Designing a minibinder for a FAD binding domain-containing protein

The target is a FAD binding domain-containing protein from Gammaproteobacteria.

Target sequence: MKPIQFDYFSPESLEQALSAFSSHGGSKWLAGGQSLGPMLNLRLARPDALIQLTGLEALTQVKEAAQSITYGAMLRHAEFEDGKLPDITGNMLQHIASGIAYRAIRNRGTLGGSLAHADPAADWVNTMIVLDAQIHITGDKSHRSVAASEFMLAAFTTMLTANEIITAVQIPRLSESSRWGYAKFCRKAGELSEATGSVVVDPVRGYARIVLGALDGAPVLLEDLAEILAQQGIDAALAHADESVTPYVASMPEHRRKIYAVIVKKALMQIKGSHVHAN

Starting binder sequence: MEEKVKKAIEKYGISDAEMFQEHYDIGLEAGEKFLKENPGKDLEKDEDFDEFLEFFFDELEKKGKLINNRIVLIVGMLVKDLFTELAKQL

Backbone model:
Amino acid sequence: MKPIQFDYFSPESLEQALSAFSSHGGSKWLAGGQSLGPMLNLRLARPDALIQLTGLEALTQVKEAAQSITYGAMLRHAEFEDGKLPDITGNMLQHIASGIAYRAIRNRGTLGGSLAHADPAADWVNTMIVLDAQIHITGDKSHRSVAASEFMLAAFTTMLTANEIITAVQIPRLSESSRWGYAKFCRKAGELSEATGSVVVDPVRGYARIVLGALDGAPVLLEDLAEILAQQGIDAALAHADESVTPYVASMPEHRRKIYAVIVKKALMQIKGSHVHAN
Amino acid sequence: MEEKVKKAIEKYGISDAEMFQEHYDIGLEAGEKFLKENPGKDLEKDEDFDEFLEFFFDELEKKGKLINNRIVLIVGMLVKDLFTELAKQL
């Protein structure tokens, strides 16, 4: 017996997408080839429609403002990797994008699709937390913005409701004195991360964040370690990295626990060398 | 269901086992076809593996399948490991 067939829509505007979604009682959003795993599990819910977002040109725009830059959710990883987009992060976004999986994947996967999938090992969820990004969300009767640190609730689970999509990610501007580090442990290149550490500092703005990722759930902010980094410098932060990581990995096997501290230290060491390049 | 597929579903937390199995069956066929049509390519080489993944995406699209990028990556790695192991038996 064959599965129940879905209606398939490829709208060309956000208004059309929202209208198509609200017109069908079991609609699901499709962002290219990302995060499709749950849709087949909805056969019991009598699926009505799949709404493909790849035609929404408005969601591929970049808007620069005095205090921030806003990236459309349908921008592909390859567009960040190729360095063709405006960048206020000292090439952090380009560097991170180049390490996502393989180029075939980067040609298809999107910023918004990665965030909506909410894989603990994914690069973008860790990145947007350490950059203190705001995630712009729209549904048929709602429009809201949430901090990236509050977006992912658990592995593969976000605060999105069924009728909502991510439309954009807004990143605050940092000064030219900002530095960043990003390290991940993968057993093979292109595979999912087994531990991720990221660091952003901006001495001019008094900004410091350290994120531990690829946990069993949402990434966590190492706030005490970030304060040590800002007040006492890198050597002090390195000396306290093991104890700062321990509470978040204590339930894991010992071999896993050790990797996280090493990865955080690698990310910290990178801020010495992450100079902003002249364009 | 092949034990290798079951292990991957568990290891990577795949919620849609039916879609995973479908991508796997097509991925095996794509891997065999790719290597036959491209003698001298080596899936252990990242550039060749990337080219295989593009071919795998095209095969899924030609068959009119819903595509999951994460499943393509995982299946692609399983296919790479299988054909690498088979090559050692020659």

All structures and outcomes here come from computational prediction, not measurement, and real binding may differ.

1. Q: The binder's Phe57 rests on target Ala104, Ile105 and Arg108, and its Asn69 shares a backbone hydrogen bond with target Gly33. Do I9V, D46P, F57L and N69L bring about stronger binding than that of the starting design, our incumbent?

A: No, predicted binding roughly matches the incumbent's, so it stays. Both new leucines meet target Arg108, which gains a salt bridge to binder Glu61. These gains may offset the lost contacts with target Gly33 and Ile105.

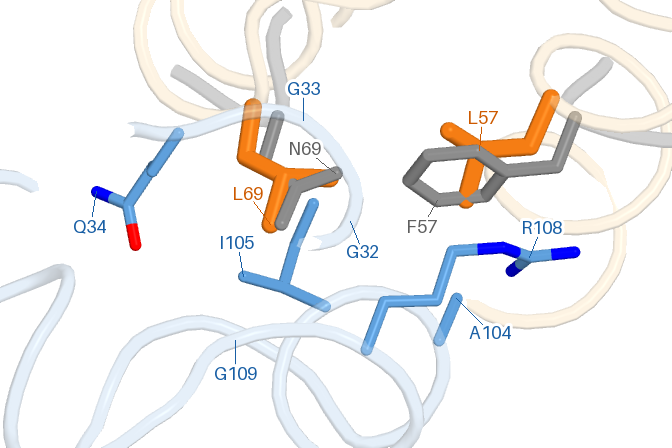
N69L and F57L near target Gly33, Ile105 and Arg108, with old side chains gray, new ones orange and target residues blue. Only one of the repeated predictions is pictured each time, with dashes for its possible hydrogen bonds; the text follows the consensus of the predictions, so the two can differ.

2. Q: Binder Gly13 and Glu22 have no lasting target contact. Do G13M and E22Q, together with F57L, strengthen the binder's hold?

A: No, modelled binding stays about where it was, and the incumbent remains. Met13 gives the binder a nonpolar contact with target Phe156, but its Glu54 loses a hydrogen bond to target Asn107, perhaps part of an even trade.

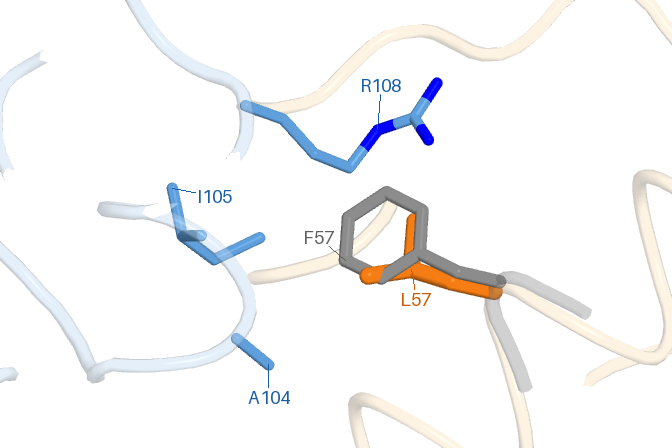
F57L beside target Ala104, Ile105 and Arg108.

3. Q: Binder Leu73 lies against target Tyr102, which binder Asp46 grazes, while binder Ile67 brushes target Gly32 and Gly33. Do D46L, F57E, I67Y and L73M weaken or strengthen the association?

A: They weaken it greatly in the prediction and are dropped. No reliable bound arrangement emerges. Replacing the binder's Phe57 with a charge beside nonpolar target Ala104 and Ile105 is one possible cause.

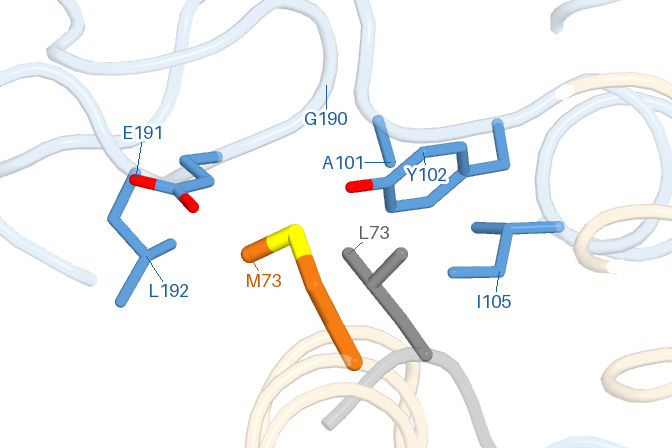
L73M among target Tyr102, Ile105 and Leu192.

4. Q: Binder Glu54 bonds with target Asn107 and Arg108, binder Leu66 leans on target Leu50, and binder Lys80 skims target Tyr102. Would I regret ordering E54D, L66A, I67Y and K80R?

A: Probably; predicted binding gets worse, so the incumbent stands. The new arginine pairs with target Glu191 and the tyrosine meets target Gln34. However, the shorter aspartate and alanine lose target Asn107 and Leu50 respectively, which may outweigh those gains.

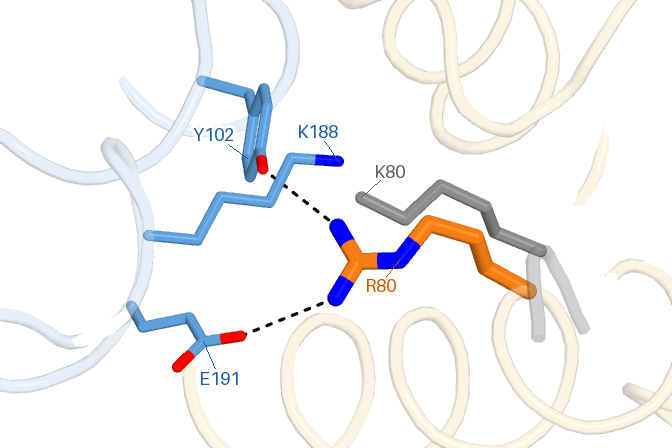
K80R with target Tyr102, Lys188 and Glu191.

5. Q: Binder Tyr12 covers target Leu192, binder Asp16 grazes target Gly37 and Asn41, and binder Asp50 hydrogen-bonds to the target backbone at Arg103 and Ala104. Should a candidate with Y12H, D16K and D50G bind worse than the incumbent?

A: Yes, it is predicted to bind far worse and is discarded. The histidine keeps target Leu192 and the lysine reaches target Leu40. Glycine, though, has no side chain to accept the target's backbone hydrogen bonds, a plausible source of the loss.

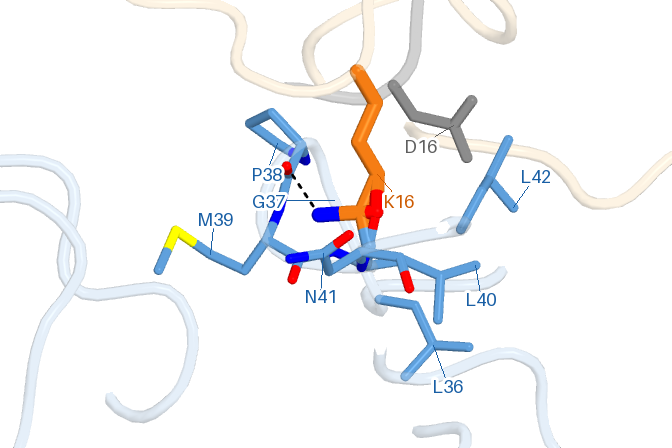
D16K beside the target stretch from Leu36 to Leu42.

6. Q: Binder Glu22 and Glu61 lack steady partners, while its Phe57 and Asn69 still sit by target Ala104 and Gly33 respectively. Do E22Q, F57L, E61D and N69L bring about stronger binding?

A: Yes, stronger binding is predicted, and this candidate becomes the incumbent. Binder Asp61 and Asp58 form salt bridges with target Arg108, taking over from binder Glu54. Both leucines touch that arginine, and binder Leu69 and Val72 cover target Ile105. Nonpolar packing edged with acids seems to suit this patch. Only E61D is new to these candidates, but it is not tested alone, so the credit belongs to the combination.

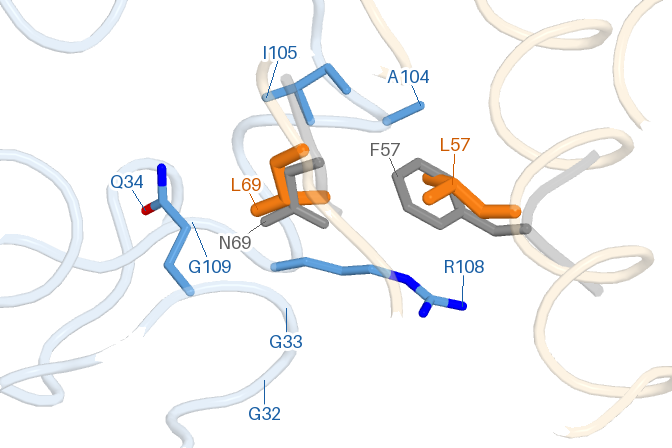
N69L and F57L with target Gln34, Ala104, Ile105 and Arg108.

7. Q: In the binder's third helix, Asp46 and Leu53 face target Tyr102, while its Glu54 and Leu57 lie by target Ala104. Do D46W, L53V, E54W and L57Y strengthen the binder's hold?

A: No, computed binding gets much weaker, and none is kept. There is no trustworthy complex to inspect, but so many added aromatic rings may crowd this helix away from the target.

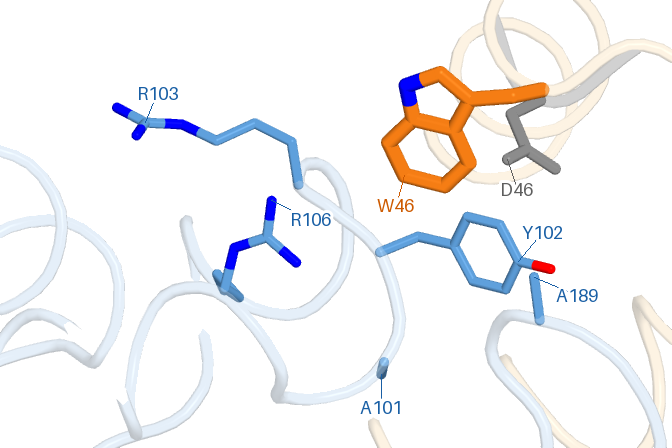
D46W near target Tyr102, Arg103 and Ala189, with the variant laid onto the earlier design's pose.

8. Q: Binder Gly13 now brushes target Phe156, and binder Asp46 and Lys80 only skim target Tyr102. Do G13M, D46P and K80R weaken or strengthen the association?

A: They strengthen the predicted association, giving a new incumbent. Binder Met13 settles against target Phe156, and binder Arg80 forms a salt bridge with target Glu191 despite the nearby positive charge of target Lys188. The proline makes little contact. Added packing and charge pairing probably help, yet each substitution has appeared in a candidate that brought no gain, so context seems to matter.

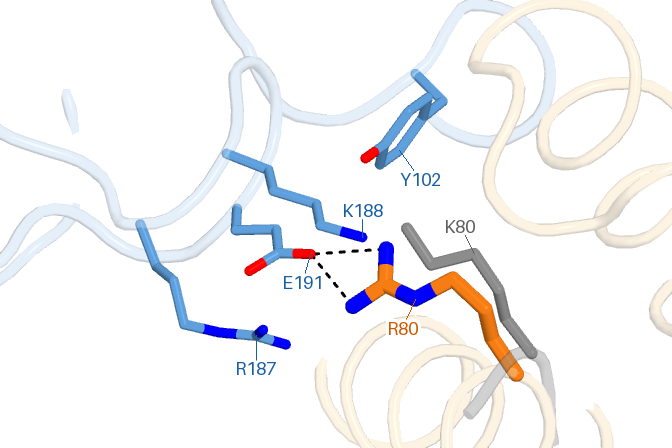
K80R among target Tyr102, Arg187, Lys188 and Glu191.

9. Q: Binder Asp16 now rests on target Leu40, binder Ala17 has no partner, and binder Asn68 lightly touches the target loop around Ser35. Would I regret ordering D16E, A17Q and N68P?

A: Probably; binding is expected to worsen, and the incumbent stays. Binder Ile67 loses its backbone hydrogen bond with target Ser35, and binder Leu73 leaves target Leu192. Proline may reshape the binder loop, while the longer glutamate only grazes target Leu40.

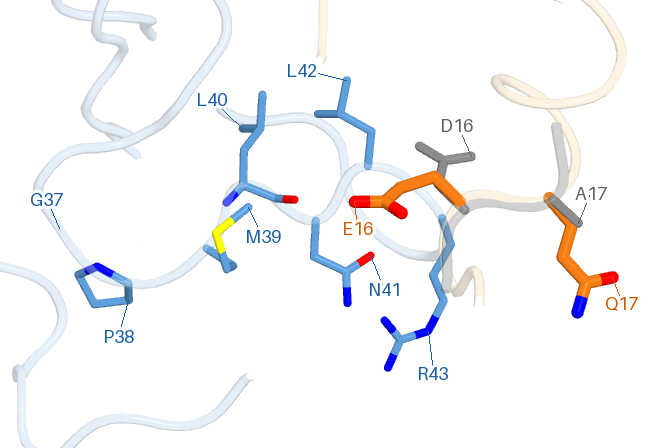
D16E and A17Q beside target residues Gly37 to Arg43.

10. Q: The binder's Asp16, Asp50, Ile67 and Met77 engage the target's Leu40, Arg103, Ser35 and Glu191 respectively. In deciding what to keep, should we expect D16T, D50V, I67L and M77Y to bind worse?

A: Yes, far worse by prediction, so we set them aside. The binder cannot be placed with confidence. Valine, like glycine earlier, cannot supply the side-chain hydrogen bonds of binder Asp50, which may contribute.

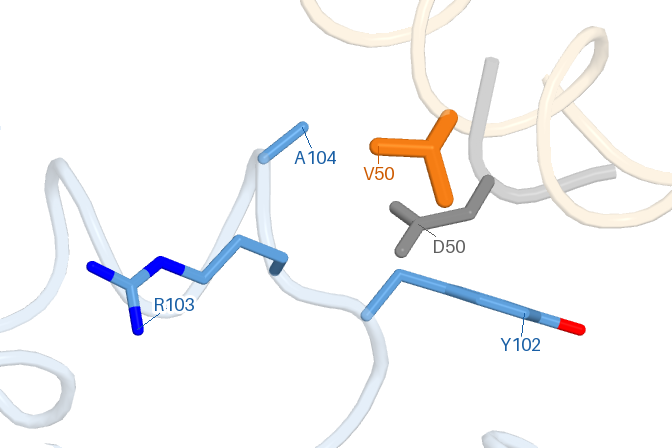
D50V with target Tyr102, Arg103 and Ala104.

11. Q: Binder Leu57 and Leu69 together cover target Ala104, Ile105 and Arg108, while binder Asp16 meets target Leu40. Do D16M, L57D and L69A bring about stronger binding?

A: No, predicted binding weakens sharply, and the incumbent remains. No dependable pose is found. Trading one leucine for a charge and the other for a methyl group probably strips this patch of nonpolar cover, echoing the candidate with F57E.

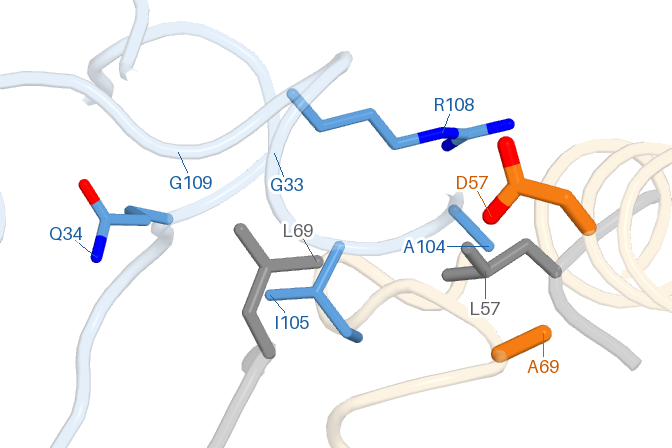
L69A and L57D near target Ala104, Ile105 and Arg108, with the variant laid onto the earlier design's pose.

12. Q: Binder Arg70 pairs with target Asp119 and lies against target His117 and Phe156. Binder Asp16 and Ile67 meet target Leu40 and Ser35, and binder Met19 has no partner. Do D16W, M19I, I67G and R70Q strengthen the hold?

A: No, modelled binding is much weaker, and the candidate is dropped. Neutral glutamine keeps target His117 but loses the salt bridge. The binder shifts, its Tyr12 and Met13 leaving target Leu192 and Phe156. A missing charge pair and a more flexible loop could both play a part.

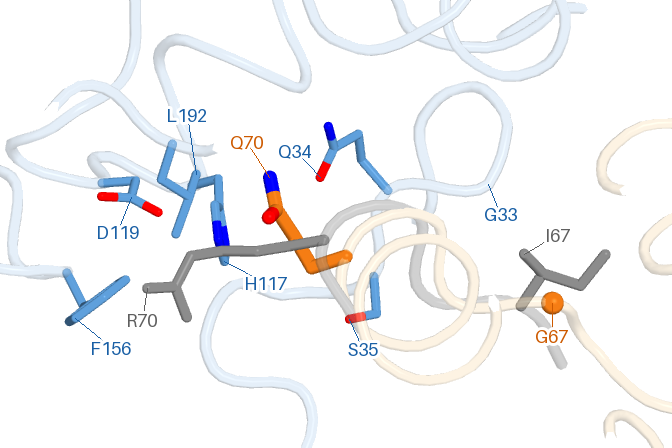
R70Q and I67G with target Ser35, His117, Asp119 and Phe156.

13. Q: Binder Leu66 and Asp16 sit against target Leu50 and Leu40, binder Pro46 grazes target Tyr102, and binder Glu18 is unengaged. Do D16K, E18D, P46D and L66W weaken or strengthen the association?

A: They are predicted to weaken it greatly and are not kept. The tryptophan spans target Leu30 and Leu50, and binder Asp46 pairs with target Lys188. But the binder moves, again losing its Tyr12 and Met13 contacts. The larger ring may fit only at the expense of packing elsewhere.

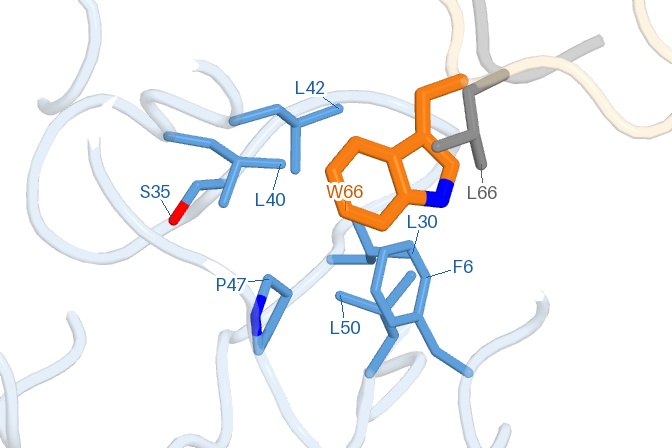
L66W among target Phe6, Leu30, Leu40 and Leu50.

14. Q: Binder Ser15 and Asp16 lie by target Leu40, while binder Leu66 and Met77 touch target Leu50 and Glu191. Would I regret ordering S15Y, D16E, L66I and M77V?

A: Probably; computed binding gets far worse, so the incumbent stands. The tyrosine finds target Ile4, Phe6 and Pro47, and the isoleucine also reaches that phenylalanine. This nonpolar patch may draw the binder out of position, since its Tyr12, Met13 and Ile67 contacts are lost.

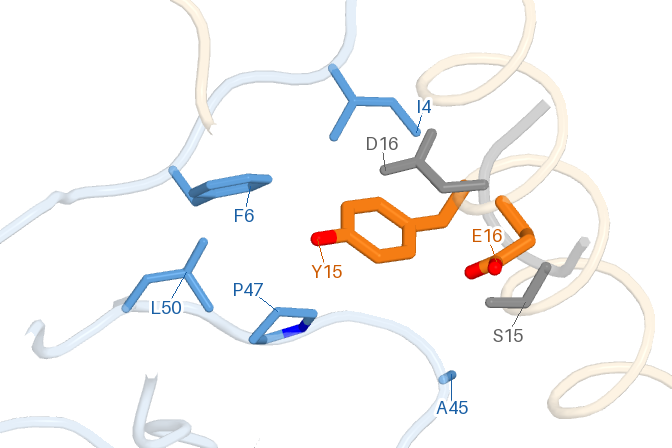
S15Y and D16E near target Ile4, Phe6 and Pro47, with the old binder laid onto the new pose.

15. Q: The binder's Asp16, Leu53, Glu54 and Asp61 adjoin the target's Leu40, Tyr102, Ala104 and Arg108 respectively. Should a candidate with D16E, L53I, E54D and D61E bind worse than the incumbent?

A: Yes, far worse in the prediction, and it is discarded. The isoleucine trades target Tyr102 for target Ala104 and Ile105. The binder shifts toward target Phe6 and Tyr8, giving up its Tyr12 and Met13 contacts. Every charge is preserved, so side-chain length and branching probably matter.

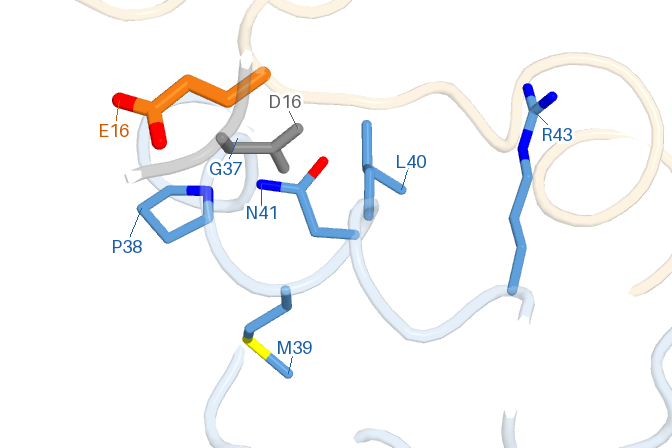
D16E near target Leu40, Asn41 and Arg43.

16. Q: Binder Leu57, Leu69 and Val72 cluster over target Ala104, Ile105 and Arg108, while binder Met19 has no partner. Do M19I, L57I, L69Y and V72A bring about stronger binding?

A: No, expected binding falls steeply, and the incumbent stays. The tyrosine hydrogen-bonds to the backbone of target Gly32, but the alanine loses target Ile105, the binder's Ile57 loses target Ala104, and its Asp61 loses the salt bridge. The new bond apparently cannot repay the disturbed packing.

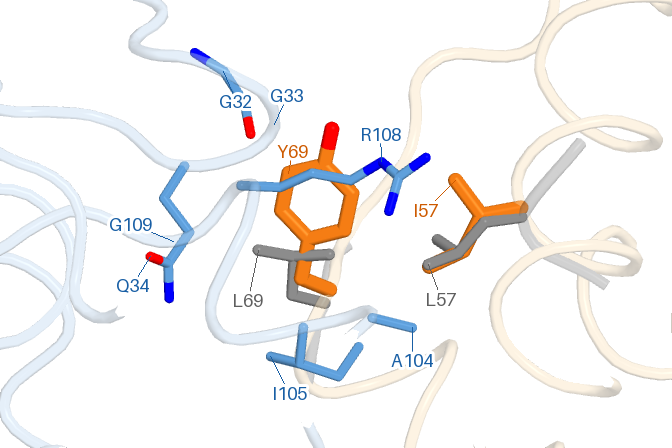
L69Y and L57I with target Gly32, Ala104, Ile105 and Arg108.

17. Q: Binder Phe49 leans on target Tyr102, binder Asp61 pairs with target Arg108, and binder Glu2 and Phe20 make no lasting target contact. Do E2D, F20A, F49M and D61E strengthen the hold?

A: No, predicted binding stays roughly level, and the incumbent is retained. Methionine keeps the contact with target Tyr102. The binder's bonds to target Arg108 from position 61 and to target Ser35 are lost, perhaps balanced by new ones to target Lys188 and Gly33.

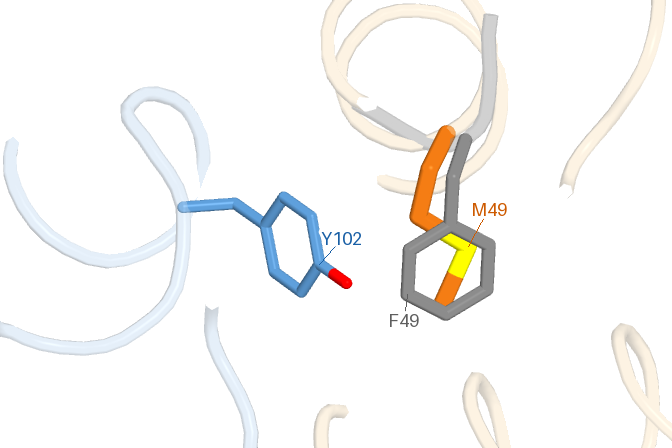
F49M against target Tyr102.

The best design overall is candidate 8, which carries G13M, E22Q, D46P, F57L, E61D, N69L and K80R. It is predicted to bind better than the start, with a confidently modelled interface.

Final binder sequence: MEEKVKKAIEKYMISDAEMFQQHYDIGLEAGEKFLKENPGKDLEKPEDFDEFLEFFLDELDKKGKLINLRIVLIVGMLVRDLFTELAKQL

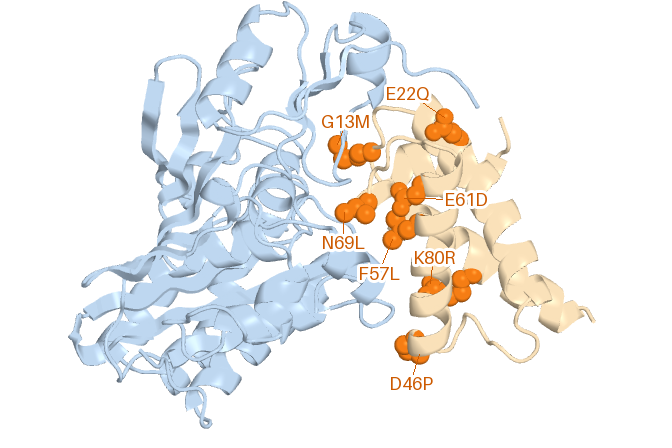
The final complex, with the target pale blue, the binder pale orange and side chains that differ from the start as orange spheres.

The predictions favor medium-sized nonpolar side chains at binder positions 57, 69 and 72, covering target Ala104, Ile105 and Arg108, with an acid nearby to pair with the arginine. Target Tyr102 takes nonpolar neighbors at binder positions 49, 53 and 73, and methionine appears tolerable at 49. Binder Tyr12, Met13 and Leu66 extend the packing to target Leu192, Phe156 and Leu50 respectively.

The favored polar contacts join binder Asp50 to the target backbone at Arg103 and Ala104, binder Arg70 to target Asp119, and binder Arg80 to target Glu191. Binder Asp16 also looks worth keeping, as every candidate replacing it fares worse, though always alongside other substitutions.

With the same caution about grouped substitutions, the predictions disfavor an acid at binder position 57, removal of its Asp50 or Arg70, and added aromatic bulk at its positions 15, 66 or 69. Above all, they disfavor new contacts that come at the cost of pulling the binder away from target Leu192 and Phe156.